# Designing a helical minibinder against a Pseudonocardiaceae minor capsid protein

The site on this minor capsid protein from Pseudonocardiaceae posed a mixed chemical problem. Its strands, loops and a helix placed hydrophobic side chains near arginines and exposed backbone, so a binder had to cover greasy surface without stranding polar groups. All structures were modelled, and each effect on binding was judged by a computed score rather than measured.

Target sequence: MWTTETVMSWLTGLGVPVPIINGTGTIPDMPDRICVVTPIPGVGLALEGAADTPGFQVRIRGAQNQPDDAENIALDADRRILGATFPTLVGTTQLVWVTRSGGRPAPLSAKPDDGGRTEFVCTYLARILEAP

Starting binder, 88 residues: GLRRALRRIRRLIREFFRDIAIPIRELFQNLAEEYREYRRRLRNGDDPREAFRRYRERVAETFRNSGNAMGGAFAYFLRELREILKSA

Predicted complex (target, then binder):
Amino acid sequence: MWTTETVMSWLTGLGVPVPIINGTGTIPDMPDRICVVTPIPGVGLALEGAADTPGFQVRIRGAQNQPDDAENIALDADRRILGATFPTLVGTTQLVWVTRSGGRPAPLSAKPDDGGRTEFVCTYLARILEAP
Amino acid sequence: GLRRALRRIRRLIREFFRDIAIPIRELFQNLAEEYREYRRRLRNGDDPREAFRRYRERVAETFRNSGNAMGGAFAYFLRELREILKSA
Repeated sequence: MWTTETVMSWLTGLGVPVPIINGTGTIPDMPDRICVVTPIPGVGLALEGAADTPGFQVRIRGAQNQPDDAENIALDADRRILGATFPTLVGTTQLVWVTRSGGRPAPLSAKPDDGGRTEFVCTYLARILEAP
Repeated sequence: GLRRALRRIRRLIREFFRDIAIPIRELFQNLAEEYREYRRRLRNGDDPREAFRRYRERVAETFRNSGNAMGGAFAYFLRELREILKSA
């Protein structure tokens, strides 16, 4: 079954170098450097067959008062995601490919948060097939 | 039977074509974005040689990423085709 936890498991396997957080729950204040995964709407194309194309957002929070940190982590994660081996099995889900849906990683806001931490976001589409 | 296998193969081919449509669409959107960024750097007075070098690198990366996704779709297609033929 494709869930937020499935995406987190896959990203862990890719070696994303910060703790991976389920974005549908509470976002911890510590540590500063985290990767938040949030489900987003997929492509609403009328497709024949059982395949699905859900979306997910990767949101990277960087170290305090280190404005380049979030960007560097986000670009590294993006490189790992787009360069991954496909197709691959993640749990019971066949992951056929992943691609961006909204361009390269970009800053979430113009200014750091109250803790001096910057966030970068990137959105992706995943082509999946669930086992019967 | 043979007729059932042929229907499954026809469906698989159609699904492959639909499966690669998204990576192709994203390829063209990403190429357009990289060209716009290249033009923006020129308008901002960046060194033209460096701006073009970065653009060339980004274009190559864009093709590589889209090729990786389409390769995944093709590898999946071949595995499914093999299974259909084994069960026929």

The binder met the target with two helices. On the first, Asp19, Ile22 and Pro23 gathered around target Trp97, while the second ran past target Leu82, Pro87 and Val96. Each mutant was built on, and compared with, the best design up to that point, called the baseline.

## 1. Arg18→Asn + Gly72→Trp

Arg18→Asn + Gly72→Trp was predicted to diminish binding sharply, and the mutant had no reliable pose. Binder Arg18 had only grazed target Ala46 and Leu47, while Gly72, on the second helix, lay against target Phe86, Pro87 and Val96. A bulky indole probably lacked room there, although the mutations were not tested separately.

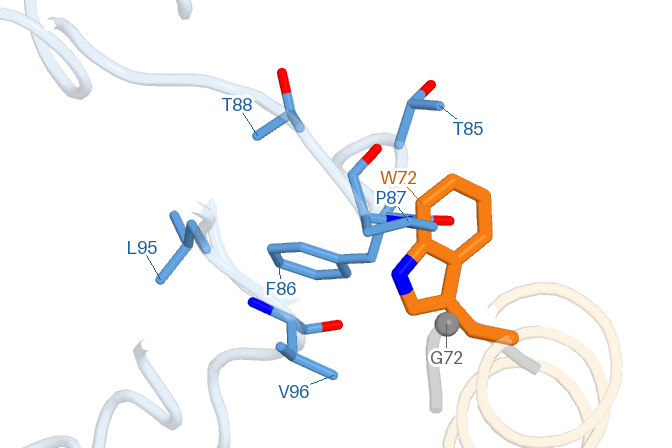
Gly72→Trp laid onto the earlier pose near target Phe86, Pro87 and Val96, with the old side chain gray, the new one orange and target residues blue. Here and below, any dashes link polar atoms that lie close in one sampled model; the description keeps to bonds found in a majority of the models.

## 2. Glu26→Leu + Asn68→His + Ala73→Lys

With Glu26→Leu + Asn68→His + Ala73→Lys, computed binding went far down, and the model could not place the binder with confidence. Binder Asn68 had hydrogen-bonded to the backbone of target Leu82 and Ala84. Ala73 had brushed target Val96 and Trp97, and Glu26 had brushed Thr99, Arg100 and Ser101. Disrupted backbone bonding or a lysine forced against nonpolar surface could have been responsible.

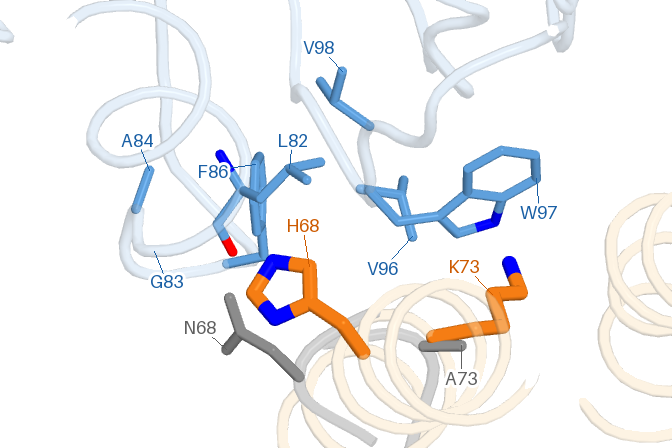
Asn68→His and Ala73→Lys with target Leu82, Ala84, Val96 and Trp97.

## 3. Ile22→Glu

Ile22→Glu was superior by the score and became the baseline. On the first helix, isoleucine had packed against target Val43 and Trp97; glutamate kept Trp97 and exchanged Val43 for Leu125. Its methylene groups could still lie against nonpolar surface, but it formed no salt bridge, and the contacts did not explain the gain.

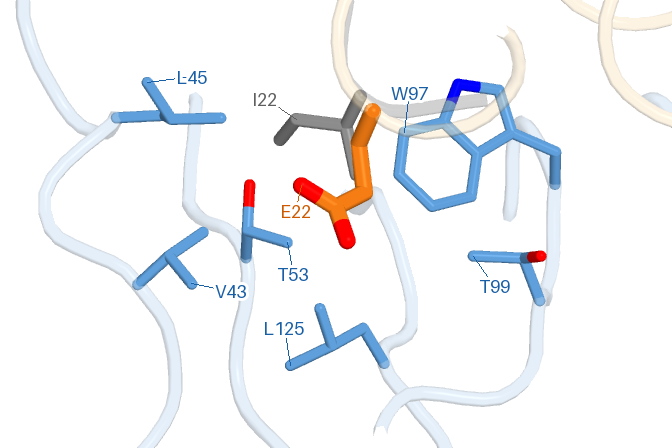
Ile22→Glu with target Val43, Trp97 and Leu125.

## 4. Tyr76→Phe

Tyr76→Phe left predicted binding about the same and was not kept. Either ring, projecting from the second helix, rested on target Pro87, Gln94, Val96 and Leu129, which suggested that the hydroxyl added little. Elsewhere, binder Glu15 gained a salt bridge to target Arg127 without evident benefit.

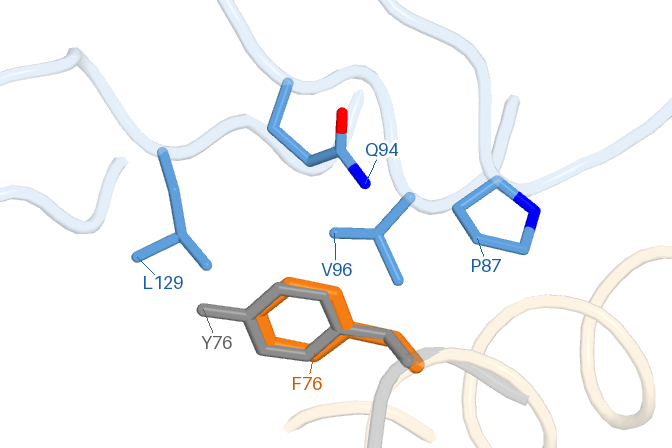
Tyr76→Phe with target Pro87, Gln94, Val96 and Leu129.

## 5. Glu15→Ser + Arg58→Gln

Glu15→Ser + Arg58→Gln scored level with the baseline, which stayed in place. Neither residue at binder position 15 held a steady contact. Glutamine at 58 removed a positive charge beside target Arg104 but also gave up most of the packing there. Binder Asp19 lost its packing on target Arg127, and Tyr76 its packing on Val96, so any electrostatic relief may have been offset.

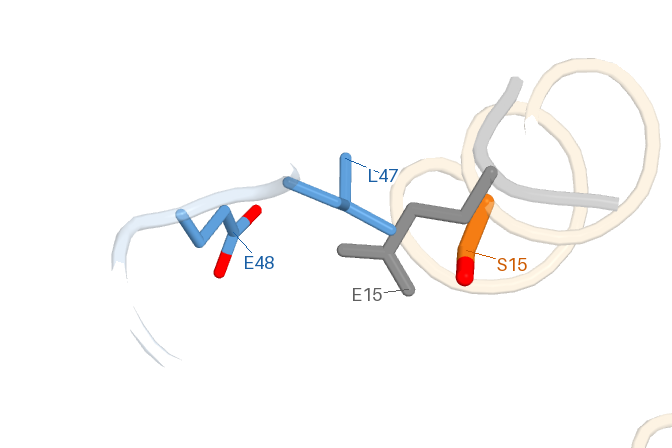
Glu15→Ser near target Leu47 and Glu48.

## 6. Asp19→His + Glu37→Asp + Ala69→Glu

Predicted binding was much weaker with Asp19→His + Glu37→Asp + Ala69→Glu, and no dependable pose emerged. Binder Asp19 had made a backbone hydrogen bond with target Trp97 and a salt bridge with Arg127, which a mostly neutral histidine would be unlikely to preserve. Ala69 had packed on Trp97, whereas Glu37 had no steady contact. Both the lost charge at 19 and the added charge at 69 were plausible causes.

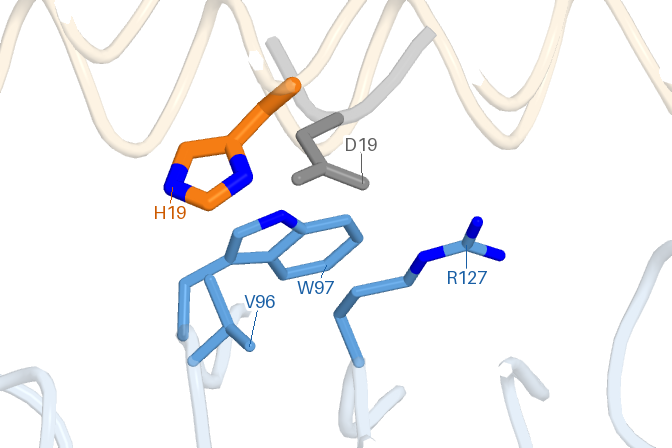
Asp19→His with target Val96, Trp97 and Arg127.

## 7. Ala69→Arg

Ala69→Arg scored far below the baseline, again without a trustworthy pose. The alanine's methyl group had sat on target Trp97 from the second helix. Together with the glutamate in mutant 6, this suggested a tight, nonpolar spot that suited a small side chain and excluded long ones of either charge.

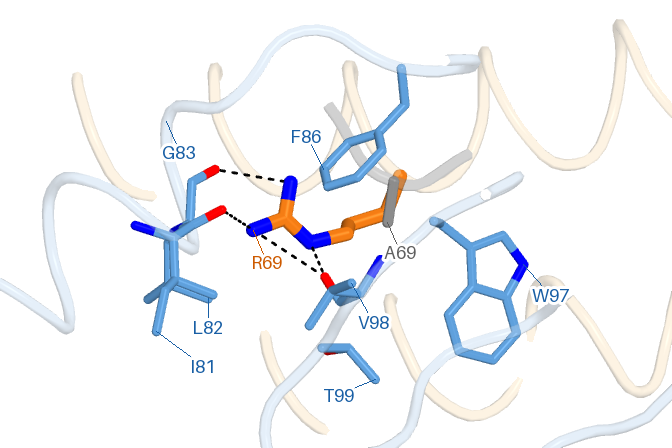
Ala69→Arg among target Leu82, Phe86, Trp97 and Val98.

## 8. Asn68→Gln

Asn68→Gln sent computed binding steeply down and left the pose uncertain. Glutamine carries the same amide as asparagine, one methylene farther out. The hydrogen bonds to the backbone of target Leu82 and Ala84 therefore seemed to depend on exact reach, since backbone has little freedom to follow a displaced partner.

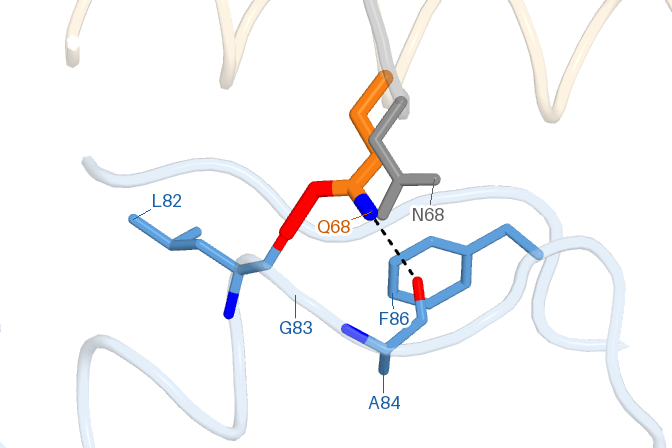
Asn68→Gln with target Leu82, Gly83, Ala84 and Phe86.

## 9. Ala75→Arg

Ala75→Arg was predicted to boost binding and was carried forward alongside Glu22. Alanine, on the second helix, had packed on target Pro87, whereas arginine reached the backbone of Phe86 and hydrogen-bonded to it. A long donor apparently suited this loop, where it could satisfy an exposed carbonyl.

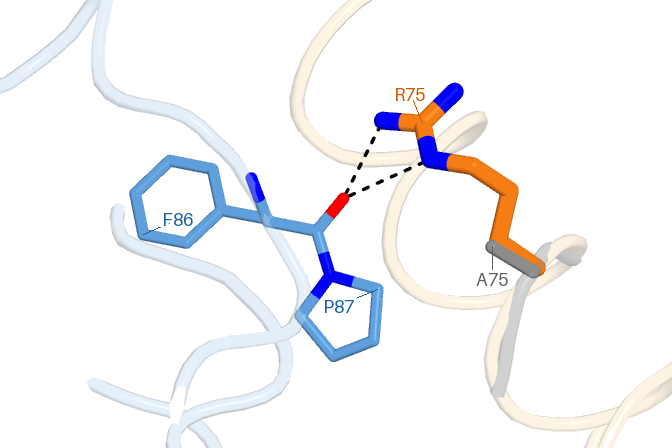
Ala75→Arg with target Phe86 and Pro87.

## 10. Glu22→Ile + Arg58→His + Asn65→Asp

Glu22→Ile + Arg58→His + Asn65→Asp scored above the baseline, and all three mutations were kept. Binder Asp65 retained the asparagine's packing on target Leu82 and added salt bridges to target Arg79 and Arg100. His58 still lay against target Arg104, without the like-charge pairing. The restored Ile22 packed on target Val43, Thr53 and Trp97, while binder Glu26 gained packing on target Leu125, and Glu34 on Arg104.

A better charge match to the target's arginines was a reasonable explanation, but no mutation was isolated. Since glutamate had outscored isoleucine in mutant 3, the reversion may have contributed nothing.

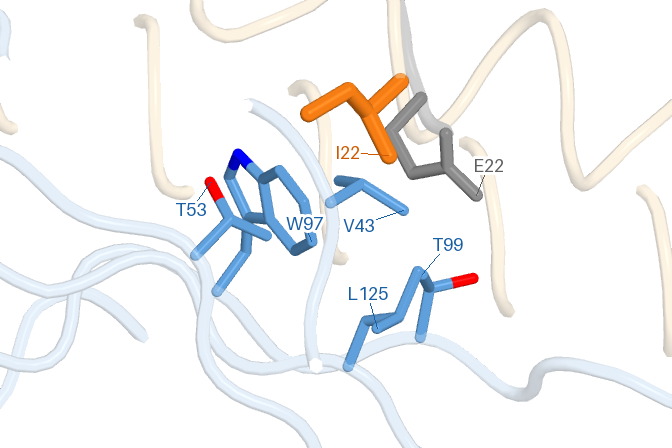
Glu22→Ile with target Val43, Thr53, Trp97 and Leu125.

## 11. Arg18→Leu

Arg18→Leu made no appreciable difference to computed binding and was set aside. The arginine, on the first helix, had no steady contact in this baseline, and leucine only skimmed target Arg127. Such a peripheral position probably offered little surface to bury. Its tolerance also pointed toward Trp72 as the problem in mutant 1.

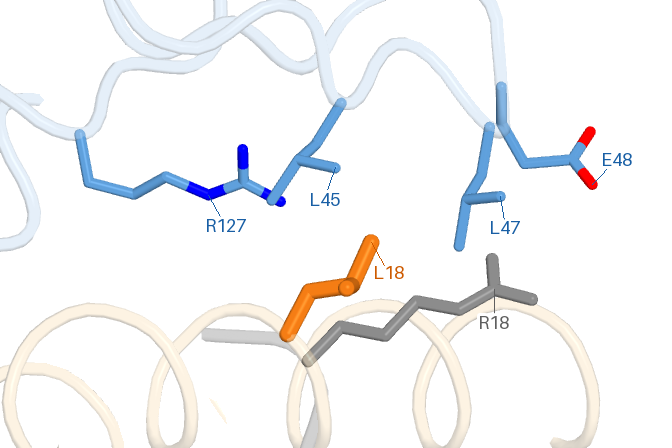
Arg18→Leu near target Leu45, Leu47, Glu48 and Arg127.

## 12. Thr62→Val

Thr62→Val was on a par with the baseline by the score, so threonine stayed. It had made no lasting contact from the second helix, and the similarly shaped valine just reached target Arg100. Trading a hydroxyl for a methyl seemed to matter little with so slight a contact.

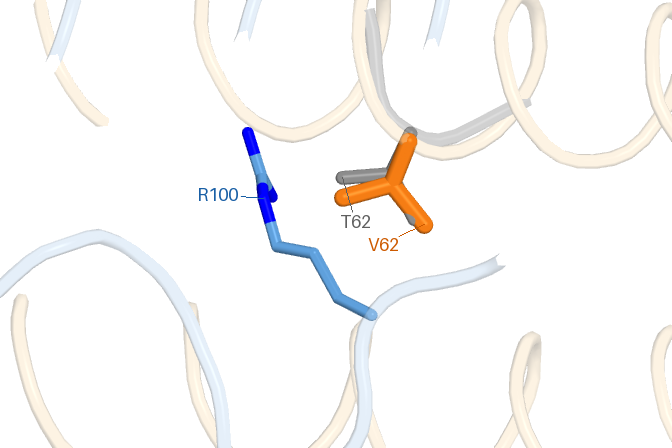
Thr62→Val near target Arg100.

## 13. Asn68→Tyr + Tyr76→Ser + Arg79→Ile

Asn68→Tyr + Tyr76→Ser + Arg79→Ile gave weaker predicted binding and was dropped. Binder Tyr68 packed on target Gly83 in place of the backbone hydrogen bonds. Ser76 kept Val96 but lost Pro87, Gln94 and Leu129, and binder position 79 only grazed target Pro87 and Gln94 with either side chain.

The losses at 68 and 76 could each have explained the decline. This mutant kept a pose despite its large residue at 68, so bulk alone was unlikely to account for the glutamine result in mutant 8.

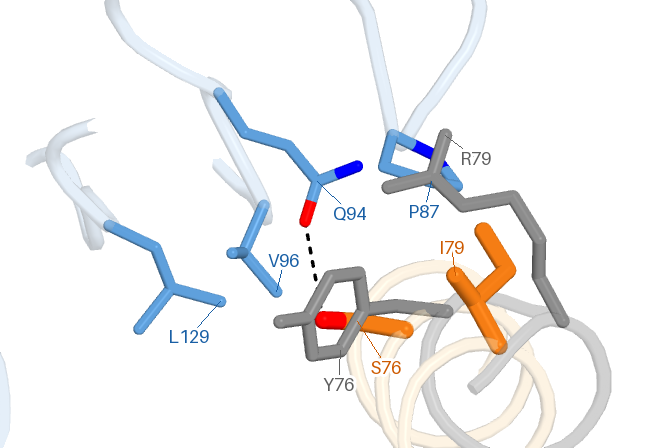
Tyr76→Ser and Arg79→Ile with target Pro87, Gln94, Val96 and Leu129.

## 14. Glu33→Tyr + Tyr76→Phe

With Glu33→Tyr + Tyr76→Phe, computed binding held steady and the baseline stood. On the first helix, Glu33 had brushed target Gly103, while tyrosine packed on both Gly103 and Arg104. Phe76 again reproduced the contacts of Tyr76. The added ring contact with an exposed loop apparently brought little.

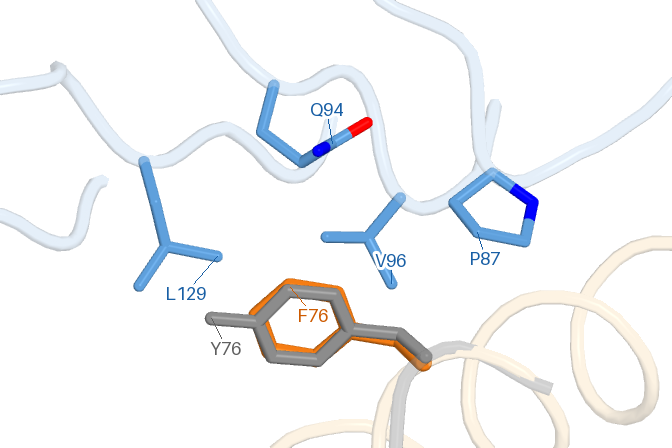
Tyr76→Phe beside target Pro87, Gln94, Val96 and Leu129.

## 15. Glu26→Leu

Glu26→Leu scored about even with the baseline and was not adopted. Binder Glu26 had packed on target Thr99, Ser101 and Leu125; leucine retained only Leu125, and binder Asp19 lost its packing on target Arg127. Greater hydrophobicity may have balanced the lost contacts. Although the baseline had changed, this made Leu26 an unlikely cause of the fall in mutant 2.

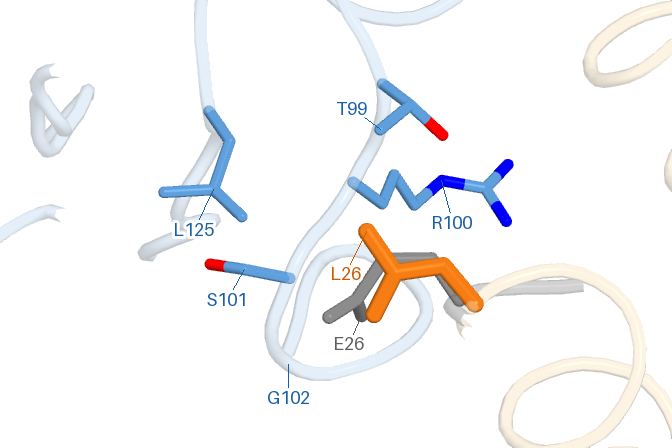
Glu26→Leu with target Thr99, Ser101 and Leu125.

## 16. Asp65→Lys + Arg75→Phe

Asp65→Lys + Arg75→Phe was far inferior by the score, with no credible pose. Lysine put a positive charge where binder Asp65 had paired with target Arg79 and Arg100, and phenylalanine could not replace the hydrogen bond from Arg75 to the backbone of target Phe86. Earlier designs had docked with neither interaction, so repulsion or crowding probably added to these losses.

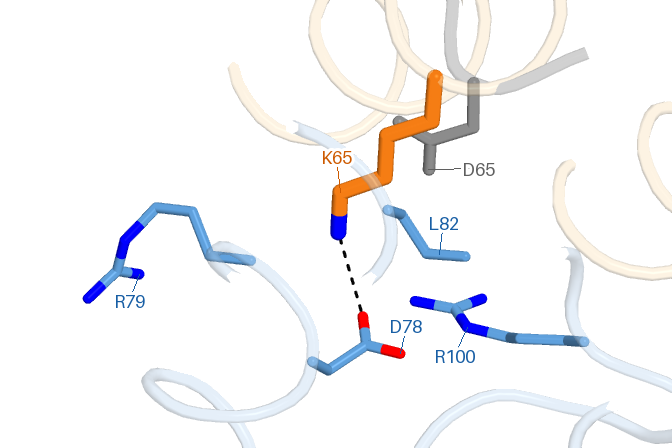
Asp65→Lys with target Asp78, Arg79, Leu82 and Arg100.

## 17. Pro23→Leu + Arg79→Gln

Predicted binding was stronger with Pro23→Leu + Arg79→Gln, and both mutations were kept. Binder Leu23 extended the proline's packing on target Trp97 to Thr99, and it restored a backbone NH that could have steadied the first helix. Gln79, like the arginine, only skimmed target Pro87 and Gln94.

Binder Asp19 gained packing on Trp97 and swapped its backbone hydrogen bond there for another hydrogen bond to the same residue. Asp65 lost its salt bridge to target Arg79, and Ile22 its contact with Thr53. Leucine looked the likelier source of the gain, though it was never tested alone.

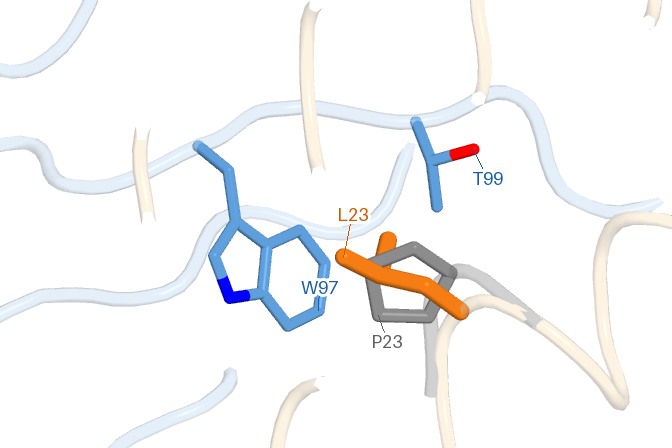
Pro23→Leu with target Trp97 and Thr99.

## What the predictions favored

Mutant 17 was the best design, with a confidently modelled interface and predicted binding far stronger than at the start. It differed from the starting binder by Pro23→Leu + Arg58→His + Asn65→Asp + Ala75→Arg + Arg79→Gln.

Final sequence: GLRRALRRIRRLIREFFRDIAILIRELFQNLAEEYREYRRRLRNGDDPREAFRRYREHVAETFRDSGNAMGGAFRYFLQELREILKSA

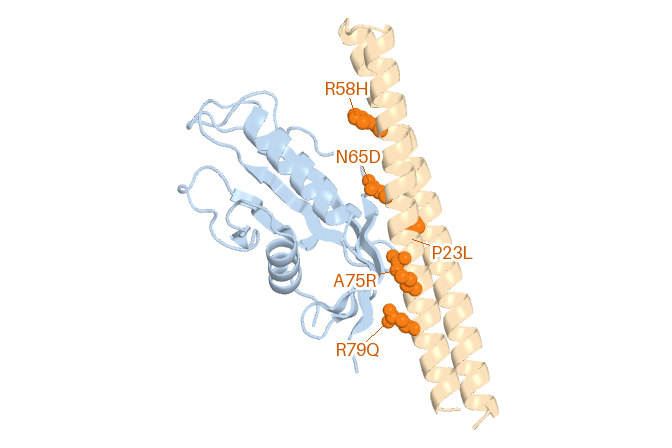
The whole final complex, with the target pale blue, the binder pale orange and side chains that differ from the start as orange spheres.

The predictions favored close packing around target Trp97, supplied by a small Ala69 together with Leu23 and position 22, where both isoleucine and glutamate served. They favored an aromatic ring at binder position 76, tyrosine or phenylalanine, over target Pro87, Val96 and Leu129. The target's exposed backbone was best met by Asn68 at Leu82 and Ala84, and by Arg75 at Phe86.

The target's arginines were paired with acids in the best model: binder Glu15 and Asp19 with Arg127, Asp65 with Arg100, and Glu34 and Glu61 with Arg104. The mutations at binder positions 15, 18, 26, 33 and 62 that left the score level offered no reason to change those residues.

The clearest things to avoid were a long, charged side chain at 69 and any replacement of Asn68, even glutamine. On evidence from combined mutations only, the predictions also disfavored bulk at 72, lysine at 65 or 73, phenylalanine at 75, and loss of Asp19 or the ring at 76.